Interviewer: The target is the CBM20 domain of glucoamylase ARB_02327-1 from Arthroderma benhamiae: TALPTKNNVRFRLLATTQVGEDVFLVGSIPELGSWDVKKAVPLNADIYADNCHQWYVDIELPTAVAFEYKFIRKRGGEVVWEQDPNRKYTVPQTCGVSGAIKRDTWR

The starting antibody Fv, numbered sequentially along its heavy (H:) and light (L:) chains, is: VH: QVQLQQWGAGLLKPSETLSLTCAVYGGSLSGYADSWIRQPPGKGLEWIGEIYSDGRTNYNPSLKSRVTMSVDTSKNQFSLKVSSVTAADTAVYFCARFDYRKEFMDVWGKGTTVTVSS VL: QSVLTQPPSASGTPGQRVSISCSGSSSNIGRYSVWWYQQLPGTAPKLLIFDNSGRPSGVPDRFSGSKSGTSASLAISGLRSEDEADYYCAAWDFSLDADVFGTGTKVTVL

Predicted starting complex, target first:
């Protein structure tokens, strides 16, 4: 049986945000917009709580490809990038296992 | 303020090549994407393609075989060519620029009417 | 058929609320932000809503956008005669490697 070429990844980010701020994911691969903020992937805050400032998104990505990414915040017309360096990840390619979680905290 | 001016031949015969140019005044020197969008008479908007300041391109799959975009960074201009035109290519063509690193505002040209004779 | 589908028309009387739907798929709206454009007769489109719900400077707060799953909605509250225009949603589509525009909705103020 061939190894999977794609896998679902949950990006989970702990970040304290204000009303009117939204968080997005952007990265080096086409699936993450190739660093174009217009094509950034929005994160969800529907489980954000006072005791857990969680943002997340589930997205299918290619396995075994190393890529870089950052989170950005948008408020009004401004974009605030995470500080350097870029985050790095390679989606696991594991037989019989689907789904992965990448846990981050805003730096 | 960023402003766009566009020009090109407005009347073509079938099989000719459409060539339009858009000049950008103001705005960022890098980190932008330039687009062409068209609108046939009485119809909706159709995205033609984009070209980034670093040369990357994306074209509408339905037009890809006939479309070429280019950028002239020394003149802050970008161009569209559509080969082998037919009456179906009759439309108003808009150019637009977007700063893909910082902002969400795009700036549009006023449009150029292109008519392909039947 | 069209990638992003909108009703062809919507109407209301002054002061009413009008909503415009935009139906897409997991390769576009389900993955990326939705943008809305207003096109007054004889003019170029103008950005009305960015990133699902953001408003550019100069756009009144009676225009609002939202997104749920693979669908998006534009709402116009307090409808005015100057709102009579064509409205288009737009989003990037990963499967096509292309921006896609909705089919367009003509809003009429009665």
């Amino acid at each position: 049986t061939a190894l999977p070429t794609k896998n679902n990844v949950r990006f989970r980010l702990l970040a304290t945000t204000q009303v009117g701020e939204d968080v997005f994911l952007v990265g080096s691969i086409p699936e993450l917009g190739s660093w174009d903020v217009k094509k950034a992937v929005p994160l969800n805050a529907d489980i954000y709580a006072d005791n857990c400032h969680q943002w997340y998104v589930d997205i299918e990505l290619p396995t075994a490809v190393a890529f870089e990414y950052k989170f950005i915040r948008k408020r009004g017309g401004e974009v605030v990038w995470e500080q350097d360096p870029n985050r790095k990840y390679t989606v696991p390619q594991t037989c019989g296992v689907s789904g992965a979680i990448k846990r981050d905290t805003w730096r | 303020q960023v402003q766009l001016q566009q020009w090109g031949a407005g009347l073509l015969k079938p099989s000719e090549t459409l060539s339009l140019t858009c000049a950008v005044y103001g705005g960022s020197l890098s980190g932008y994407a330039d687009s062409w969008i068209r609108q046939p008479p009485g119809k909706g908007l159709e995205w033609i393609g984009e070209i980034y300041s670093d040369g990357r391109t994306n074209y509408n799959p339905s037009l890809k075989s006939r479309v070429t975009m280019s950028v002239d960074t020394s003149k802050n201009q970008f161009s569209l060519k559509v080969s082998s035109v037919t009456a179906a290519d009759t439309a108003v063509y808009f150019c637009a620029r977007f700063d893909y690193r910082k902002e969400f505002m795009d700036v549009w040209g006023k449009g150029t009417t292109v008519t392909v004779s039947s | 058929q069209s990638v992003l589908t909108q009703p062809p028309s919507a109407s209301g009387t002054p002061g009413q609320r009008v909503s415009i739907s935009c139906s897409g798929s997991s390769s576009n709206i389900g993955r990326y932000s939705v943008w809305w454009y207003q096109q007054l007769p004889g003019t170029a489109p103008k950005l009305l809503i960015f990133d699902n719900s953001g408003r550019p400077s100069g756009v009144p707060d009676r225009f609002s956008g939202s997104k749920s799953g693979t669908s998006a909605s534009l709402a116009i509250s307090g409808l005015r005669s100057e709102d009579e225009a064509d409205y288009y949603c737009a989003a990037w589509d990963f499967s096509l490697d292309a921006d896609v525009f909705g089919t367009g909705t003509k809003v009429t103020v009665l």

Designer: All structures and effects here come from a model that predicts structures, and none from a binding measurement.

Interviewer: What does L:F94Y, in CDR-L3, do?

Designer: Computed binding goes down, so the starting design remains our reference. L:Phe94 rests against the target's Pro30 and Glu31 (target residues take no prefix). Tyrosine adds a hydrogen bond to Glu31 but leaves Pro30, and the new bond apparently does not repay the cost of a more polar ring.

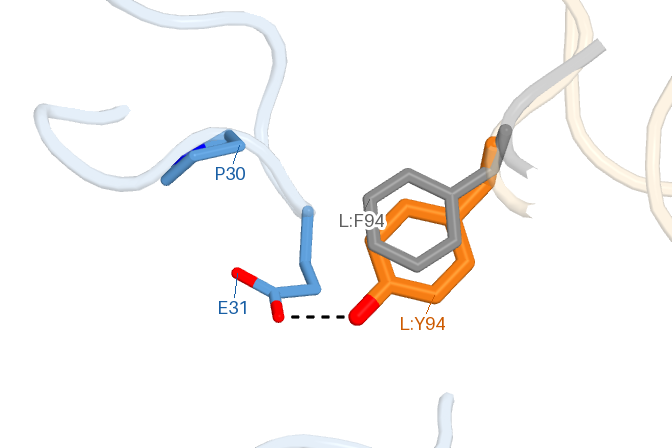
L:F94Y beside Pro30 and Glu31, with the old side chain gray, the new one orange and target residues blue. These views use one predicted model apiece and draw its polar contacts as dashes; the text goes by what most predictions agree on, which may be fewer bonds.

Interviewer: How about H:F98W, in CDR-H3?

Designer: Computed binding is essentially unchanged, and the reference stays. Both rings lie against Lys38, and tryptophan also donates a hydrogen bond to Asp36. Elsewhere, H:Glu103 gains contacts from Gly77 to Val79 while H:Phe104 leaves Gly77 and L:Arg31 leaves Ile59, so gains and losses may cancel.

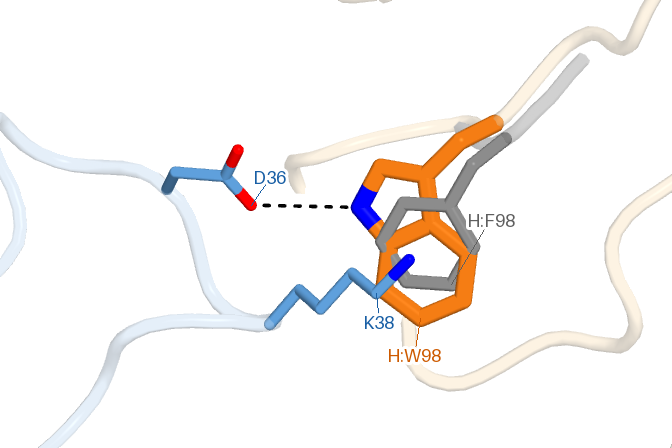
H:F98W with the target's Asp36 and Lys38.

Interviewer: And H:Y100N, in the same loop?

Designer: It is predicted to impair binding severely and is dropped. The tyrosine sits against Asp36, whereas the shorter asparagine hydrogen-bonds to it and touches Val37. The antibody shifts on the target, and H:Tyr52 loses both its packing and its hydrogen bond with Asp36. The larger side chain may help hold the pose.

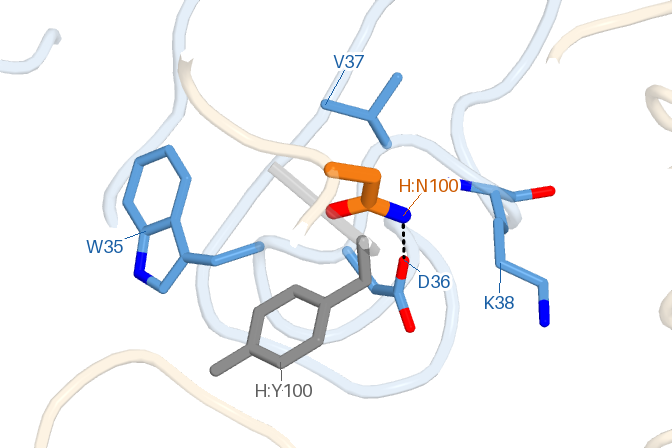
H:Y100N with the target's Trp35, Asp36, Val37 and Lys38.

Interviewer: What happens with H:F98Y?

Designer: Computed binding goes up slightly, making this the reference. Tyrosine preserves the phenylalanine's contact with Lys38, and it both touches and hydrogen-bonds to Asp36. Tryptophan makes that bond without benefit, so the advantage may lie in how the smaller ring fits between the two target residues. Nearby, H:Tyr100 gains contact with Trp35, and H:Arg101 with Trp81.

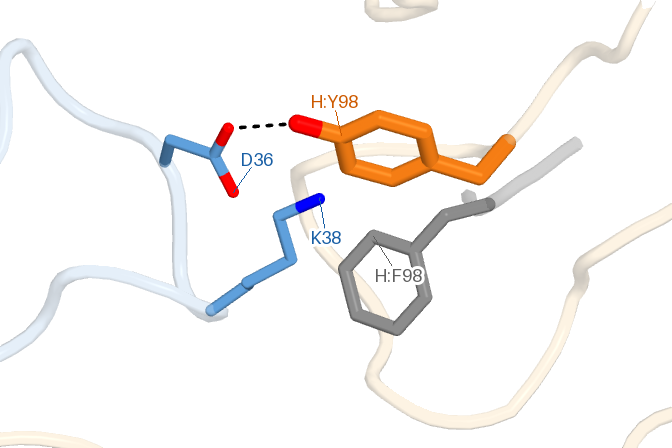
H:F98Y with the target's Asp36 and Lys38.

Interviewer: What about H:R101W, also in CDR-H3?

Designer: That mutation is predicted to impair binding, so arginine stays. Either residue lies against Trp81 and hydrogen-bonds to it through the antibody backbone. H:Phe104 gains contacts, but H:Glu103 loses its salt bridge to Lys74. The bulky indole may rearrange the loop unfavorably.

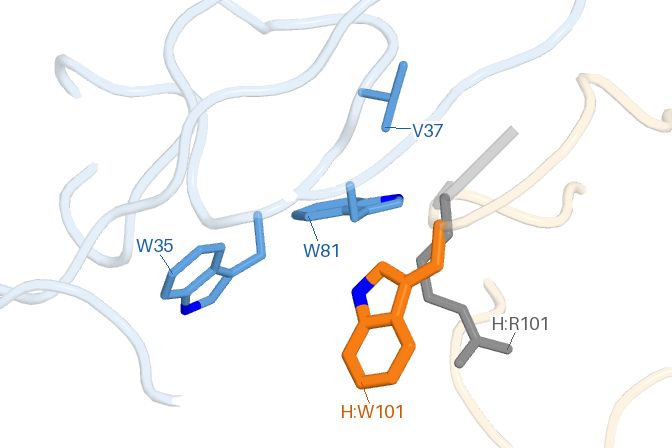
H:R101W with the target's Trp35, Val37 and Trp81.

Interviewer: And H:R101L?

Designer: Computed binding holds level, and the reference is retained. Leucine keeps the backbone bond and the packing with Trp81, so neither needs a positive charge. Elsewhere, the light chain gains contacts with Glu31 and Lys74, while the salt bridge from H:Glu103 to Lys74 again disappears.

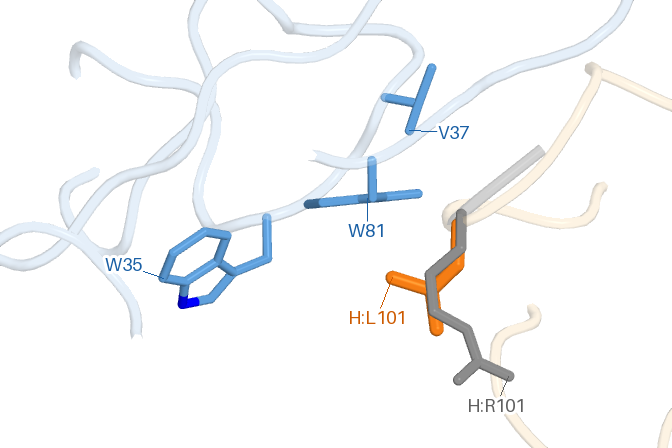
H:R101L with the target's Trp35, Val37 and Trp81.

Interviewer: How does H:Y52K, in CDR-H2, fare?

Designer: It has little effect on computed binding and is not kept. The tyrosine hydrogen-bonds to Asp36 and Lys39. Lysine instead bonds to the backbone of Ser34 and brings its positive charge close to that of Lys39. The trade looks unfavorable, and the contacts do not readily explain why it is tolerated.

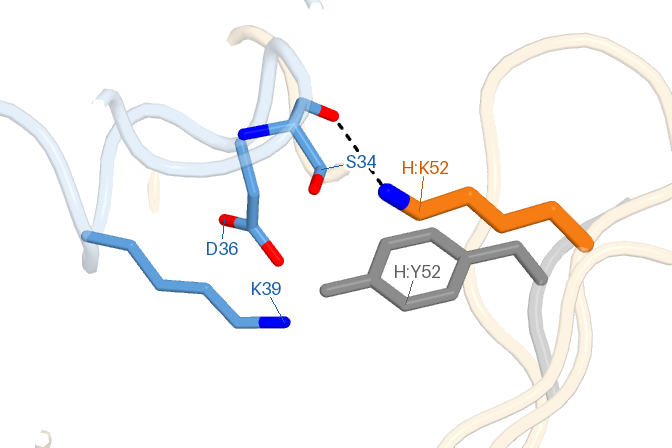
H:Y52K with the target's Ser34, Asp36 and Lys39.

Interviewer: What does L:D99E do in CDR-L3?

Designer: Predicted binding stays about the same, so aspartate remains. Both acids form a salt bridge with Lys38, which suggests that this pairing can accommodate a slightly longer side chain.

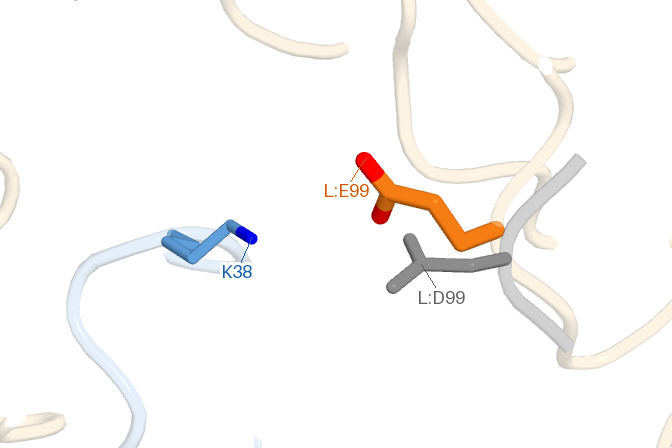
L:D99E with the target's Lys38.

Interviewer: Back in CDR-H3, what about H:R101K?

Designer: There is no appreciable change in computed binding, and the reference stands. Lysine, long and positive like arginine, reproduces both the packing and the backbone hydrogen bond with Trp81.

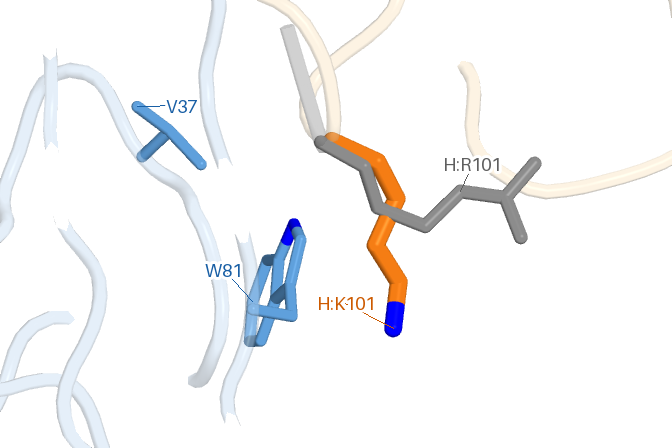
H:R101K with the target's Val37 and Trp81.

Interviewer: And H:Y100K, next door?

Designer: Computed binding is steady, and tyrosine stays. Both residues lie against Trp35 and Asp36 and make a backbone-to-backbone hydrogen bond with Val37. An aromatic ring therefore seems optional. Lysine may supply the reach that asparagine lacks, although the two trials have different references.

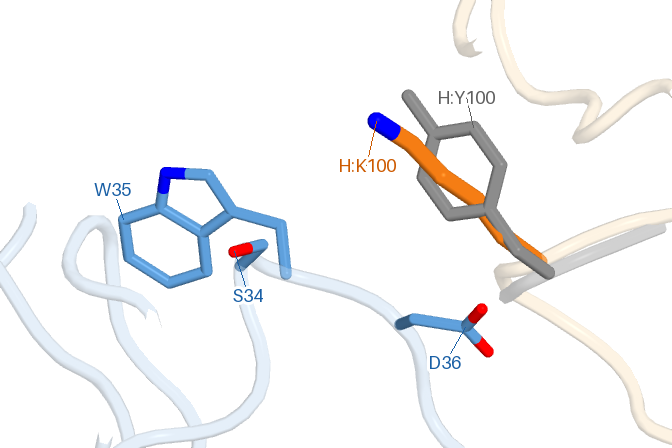
H:Y100K with the target's Ser34, Trp35 and Asp36.

Interviewer: What comes of L:W92D, in CDR-L3?

Designer: Computed binding goes down sharply, and the mutation is discarded. The tryptophan lies against Lys39. Aspartate still touches that lysine but forms no salt bridge, despite its opposite charge. A broad ring probably covers the lysine's hydrocarbon stem much better than a small acid can. CDR-H3 also loses packing against Trp35 and Trp81.

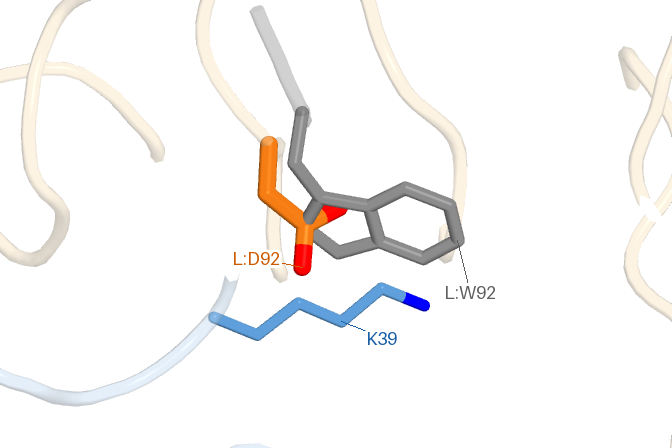
L:W92D with the target's Lys39.

Interviewer: How about H:E103T, in CDR-H3?

Designer: It is predicted to improve binding and joins H:F98Y in the reference. Glutamate touches Lys74 and Val79 and forms a salt bridge with the lysine. Threonine gives these up for a hydrogen bond to the backbone of Gly77, while H:Phe104 settles against Lys38. A short polar group may suit this target loop because it is cheaper to remove from water than a charge.

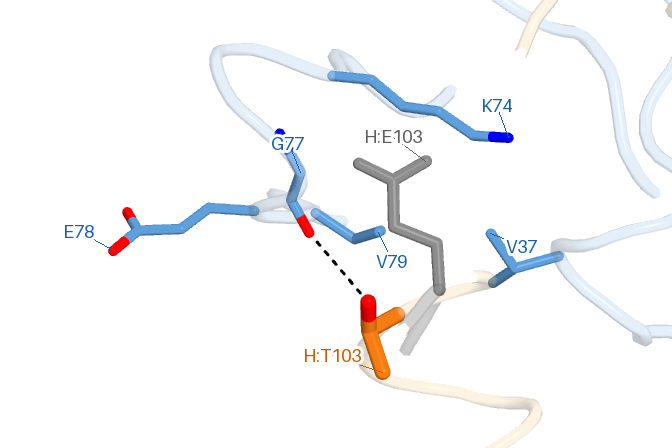
H:E103T with the target's Lys74, Gly77, Glu78 and Val79.

Interviewer: What is the effect of L:G54N, in CDR-L2?

Designer: Computed binding hardly moves, so glycine stays. Neither residue makes lasting contact with the target. L:Arg31 and L:Tyr32 gain hydrogen bonds to the target backbone, with no evident benefit.

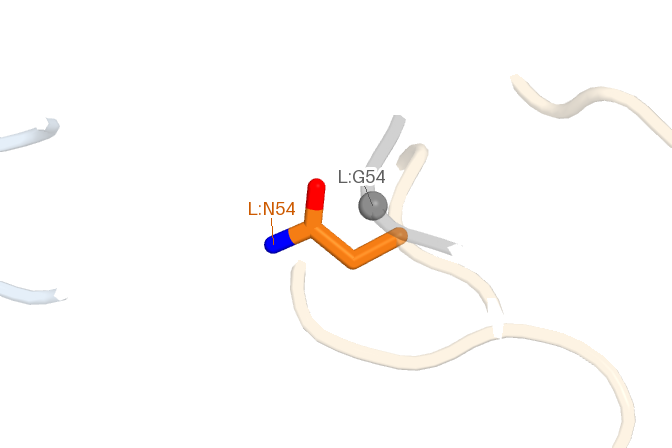
L:G54N, with no target residue near enough to be drawn.

Interviewer: What does H:R101L do on the current reference?

Designer: Computed binding goes up, and the mutation is carried forward. Leucine makes the same backbone bond and packing with Trp81 as arginine, so those contacts do not explain the gain. The only sequence difference from the earlier leucine trial is H:E103T. Perhaps losing the H:Glu103 salt bridge offsets leucine's benefit there, whereas here there is no such bridge to lose.

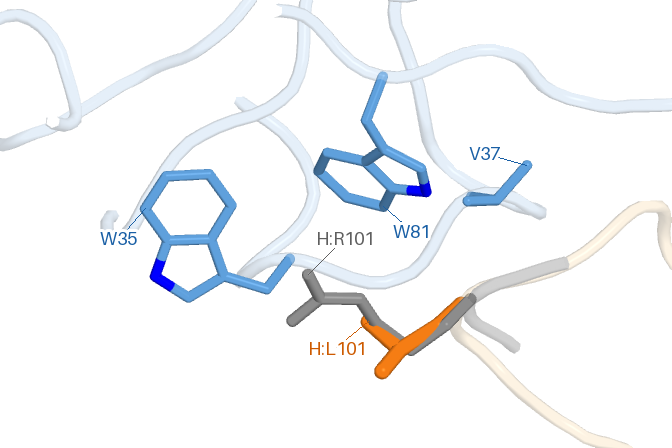
H:R101L beside the target's Trp35, Val37 and Trp81.

Interviewer: And H:Y32H, in CDR-H1?

Designer: This is predicted to impair binding and is set aside. Neither side chain consistently touches the target, so the effect is probably indirect. CDR-H3 gains contacts around Lys74, Gly77 and Val79, but Lys38 loses a salt bridge with H:Glu50 and a hydrogen bond with H:Tyr98. H:Tyr32 may help position the loops that do make contact.

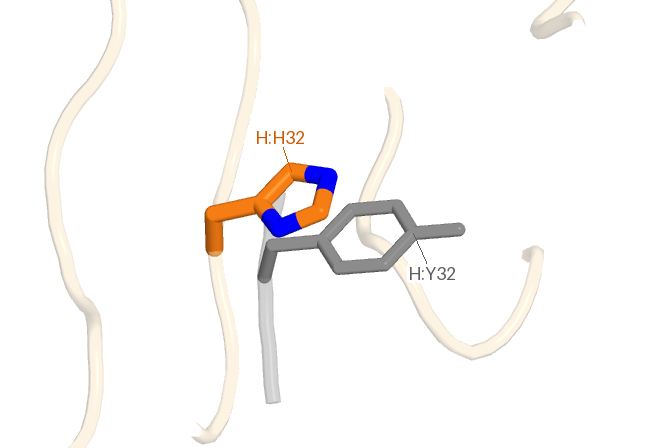
H:Y32H, with no target residue close enough to show.

Interviewer: What happens with H:T103M?

Designer: Computed binding goes down slightly, so threonine remains. Methionine spreads over Lys74, Gly77 and Val79 but lacks the hydroxyl that can bond to the Gly77 backbone. H:Glu50 also loses its salt bridge to Lys38. Wider contact seems to be worth less here than a well-placed polar group.

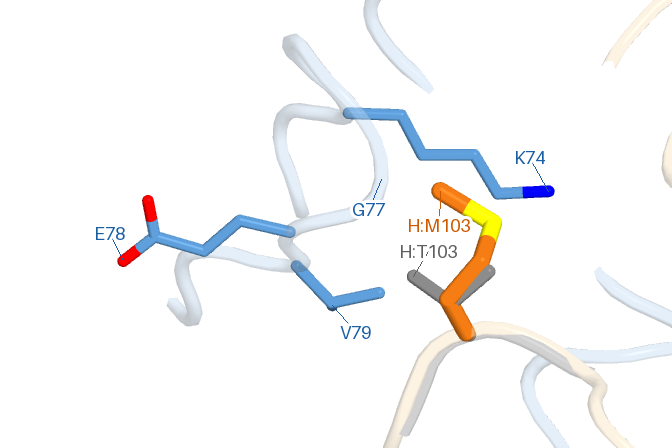
H:T103M with the target's Lys74, Gly77, Glu78 and Val79.

Interviewer: How does L:F94H fare?

Designer: It is predicted to impair binding, and the reference holds. Histidine keeps the phenylalanine's contacts with Pro30 and Glu31 and adds a hydrogen bond to Glu31. Elsewhere, H:Glu50 and H:Tyr98 lose their bonds to Lys38, and H:Thr103 its bond to Gly77. Tyrosine also bonds to Glu31 and fares worse, so a nonpolar ring seems preferred, whether or not the Pro30 contact survives.

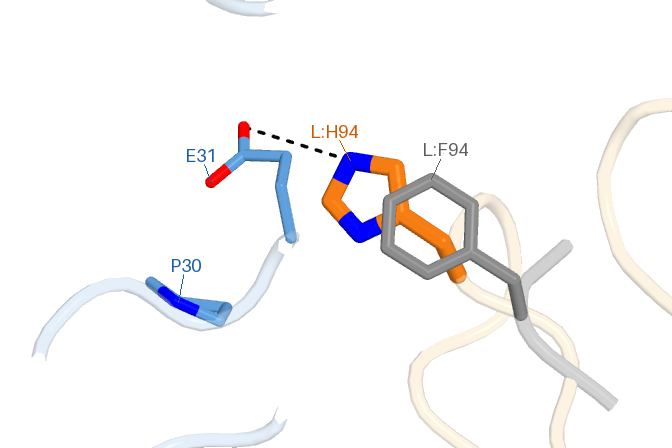
L:F94H with the target's Pro30 and Glu31.

Interviewer: Which design ranks highest overall?

Designer: The one carrying H:F98Y/H:R101L/H:E103T. Its computed binding is far better than the start's, and its interface is predicted with confidence. Its sequence is: VH: QVQLQQWGAGLLKPSETLSLTCAVYGGSLSGYADSWIRQPPGKGLEWIGEIYSDGRTNYNPSLKSRVTMSVDTSKNQFSLKVSSVTAADTAVYFCARYDYLKTFMDVWGKGTTVTVSS VL: QSVLTQPPSASGTPGQRVSISCSGSSSNIGRYSVWWYQQLPGTAPKLLIFDNSGRPSGVPDRFSGSKSGTSASLAISGLRSEDEADYYCAAWDFSLDADVFGTGTKVTVL

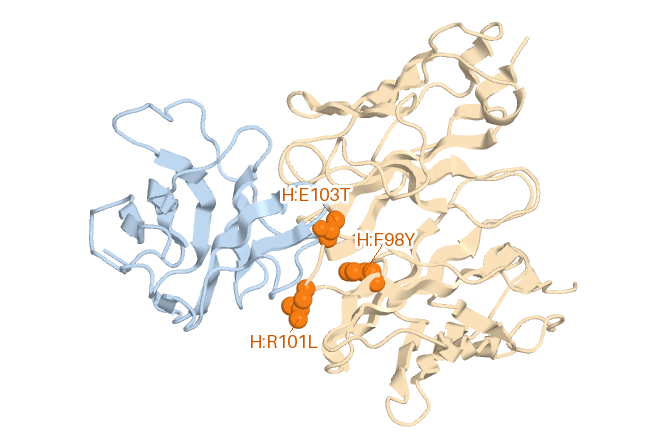
The whole final complex, with the target pale blue, the antibody pale orange and the side chains that differ from the start as orange spheres.

Interviewer: What does this target want from a binder?

Designer: The predictions favor surrounding its Asp36, Lys38 and Lys39 loop with aromatic rings and polar partners. H:Tyr98 hydrogen-bonds to Asp36 and Lys38, L:Trp92 covers Lys39, and H:Glu50 and L:Asp99 supply salt bridges. At H:100, they favor a long or large side chain, either tyrosine or lysine.

Around that core, they favor a nonpolar ring at L:94 against Pro30 and Glu31, and threonine at H:103 for the Gly77 backbone. With that threonine present, leucine at H:101 is preferred against Trp81.

They argue against asparagine at H:100, a small acid at L:92, polar rings at L:94, tryptophan at H:101 and, more mildly, methionine at H:103. They also favor keeping H:Tyr32 over histidine, even though it makes no lasting contact with the target.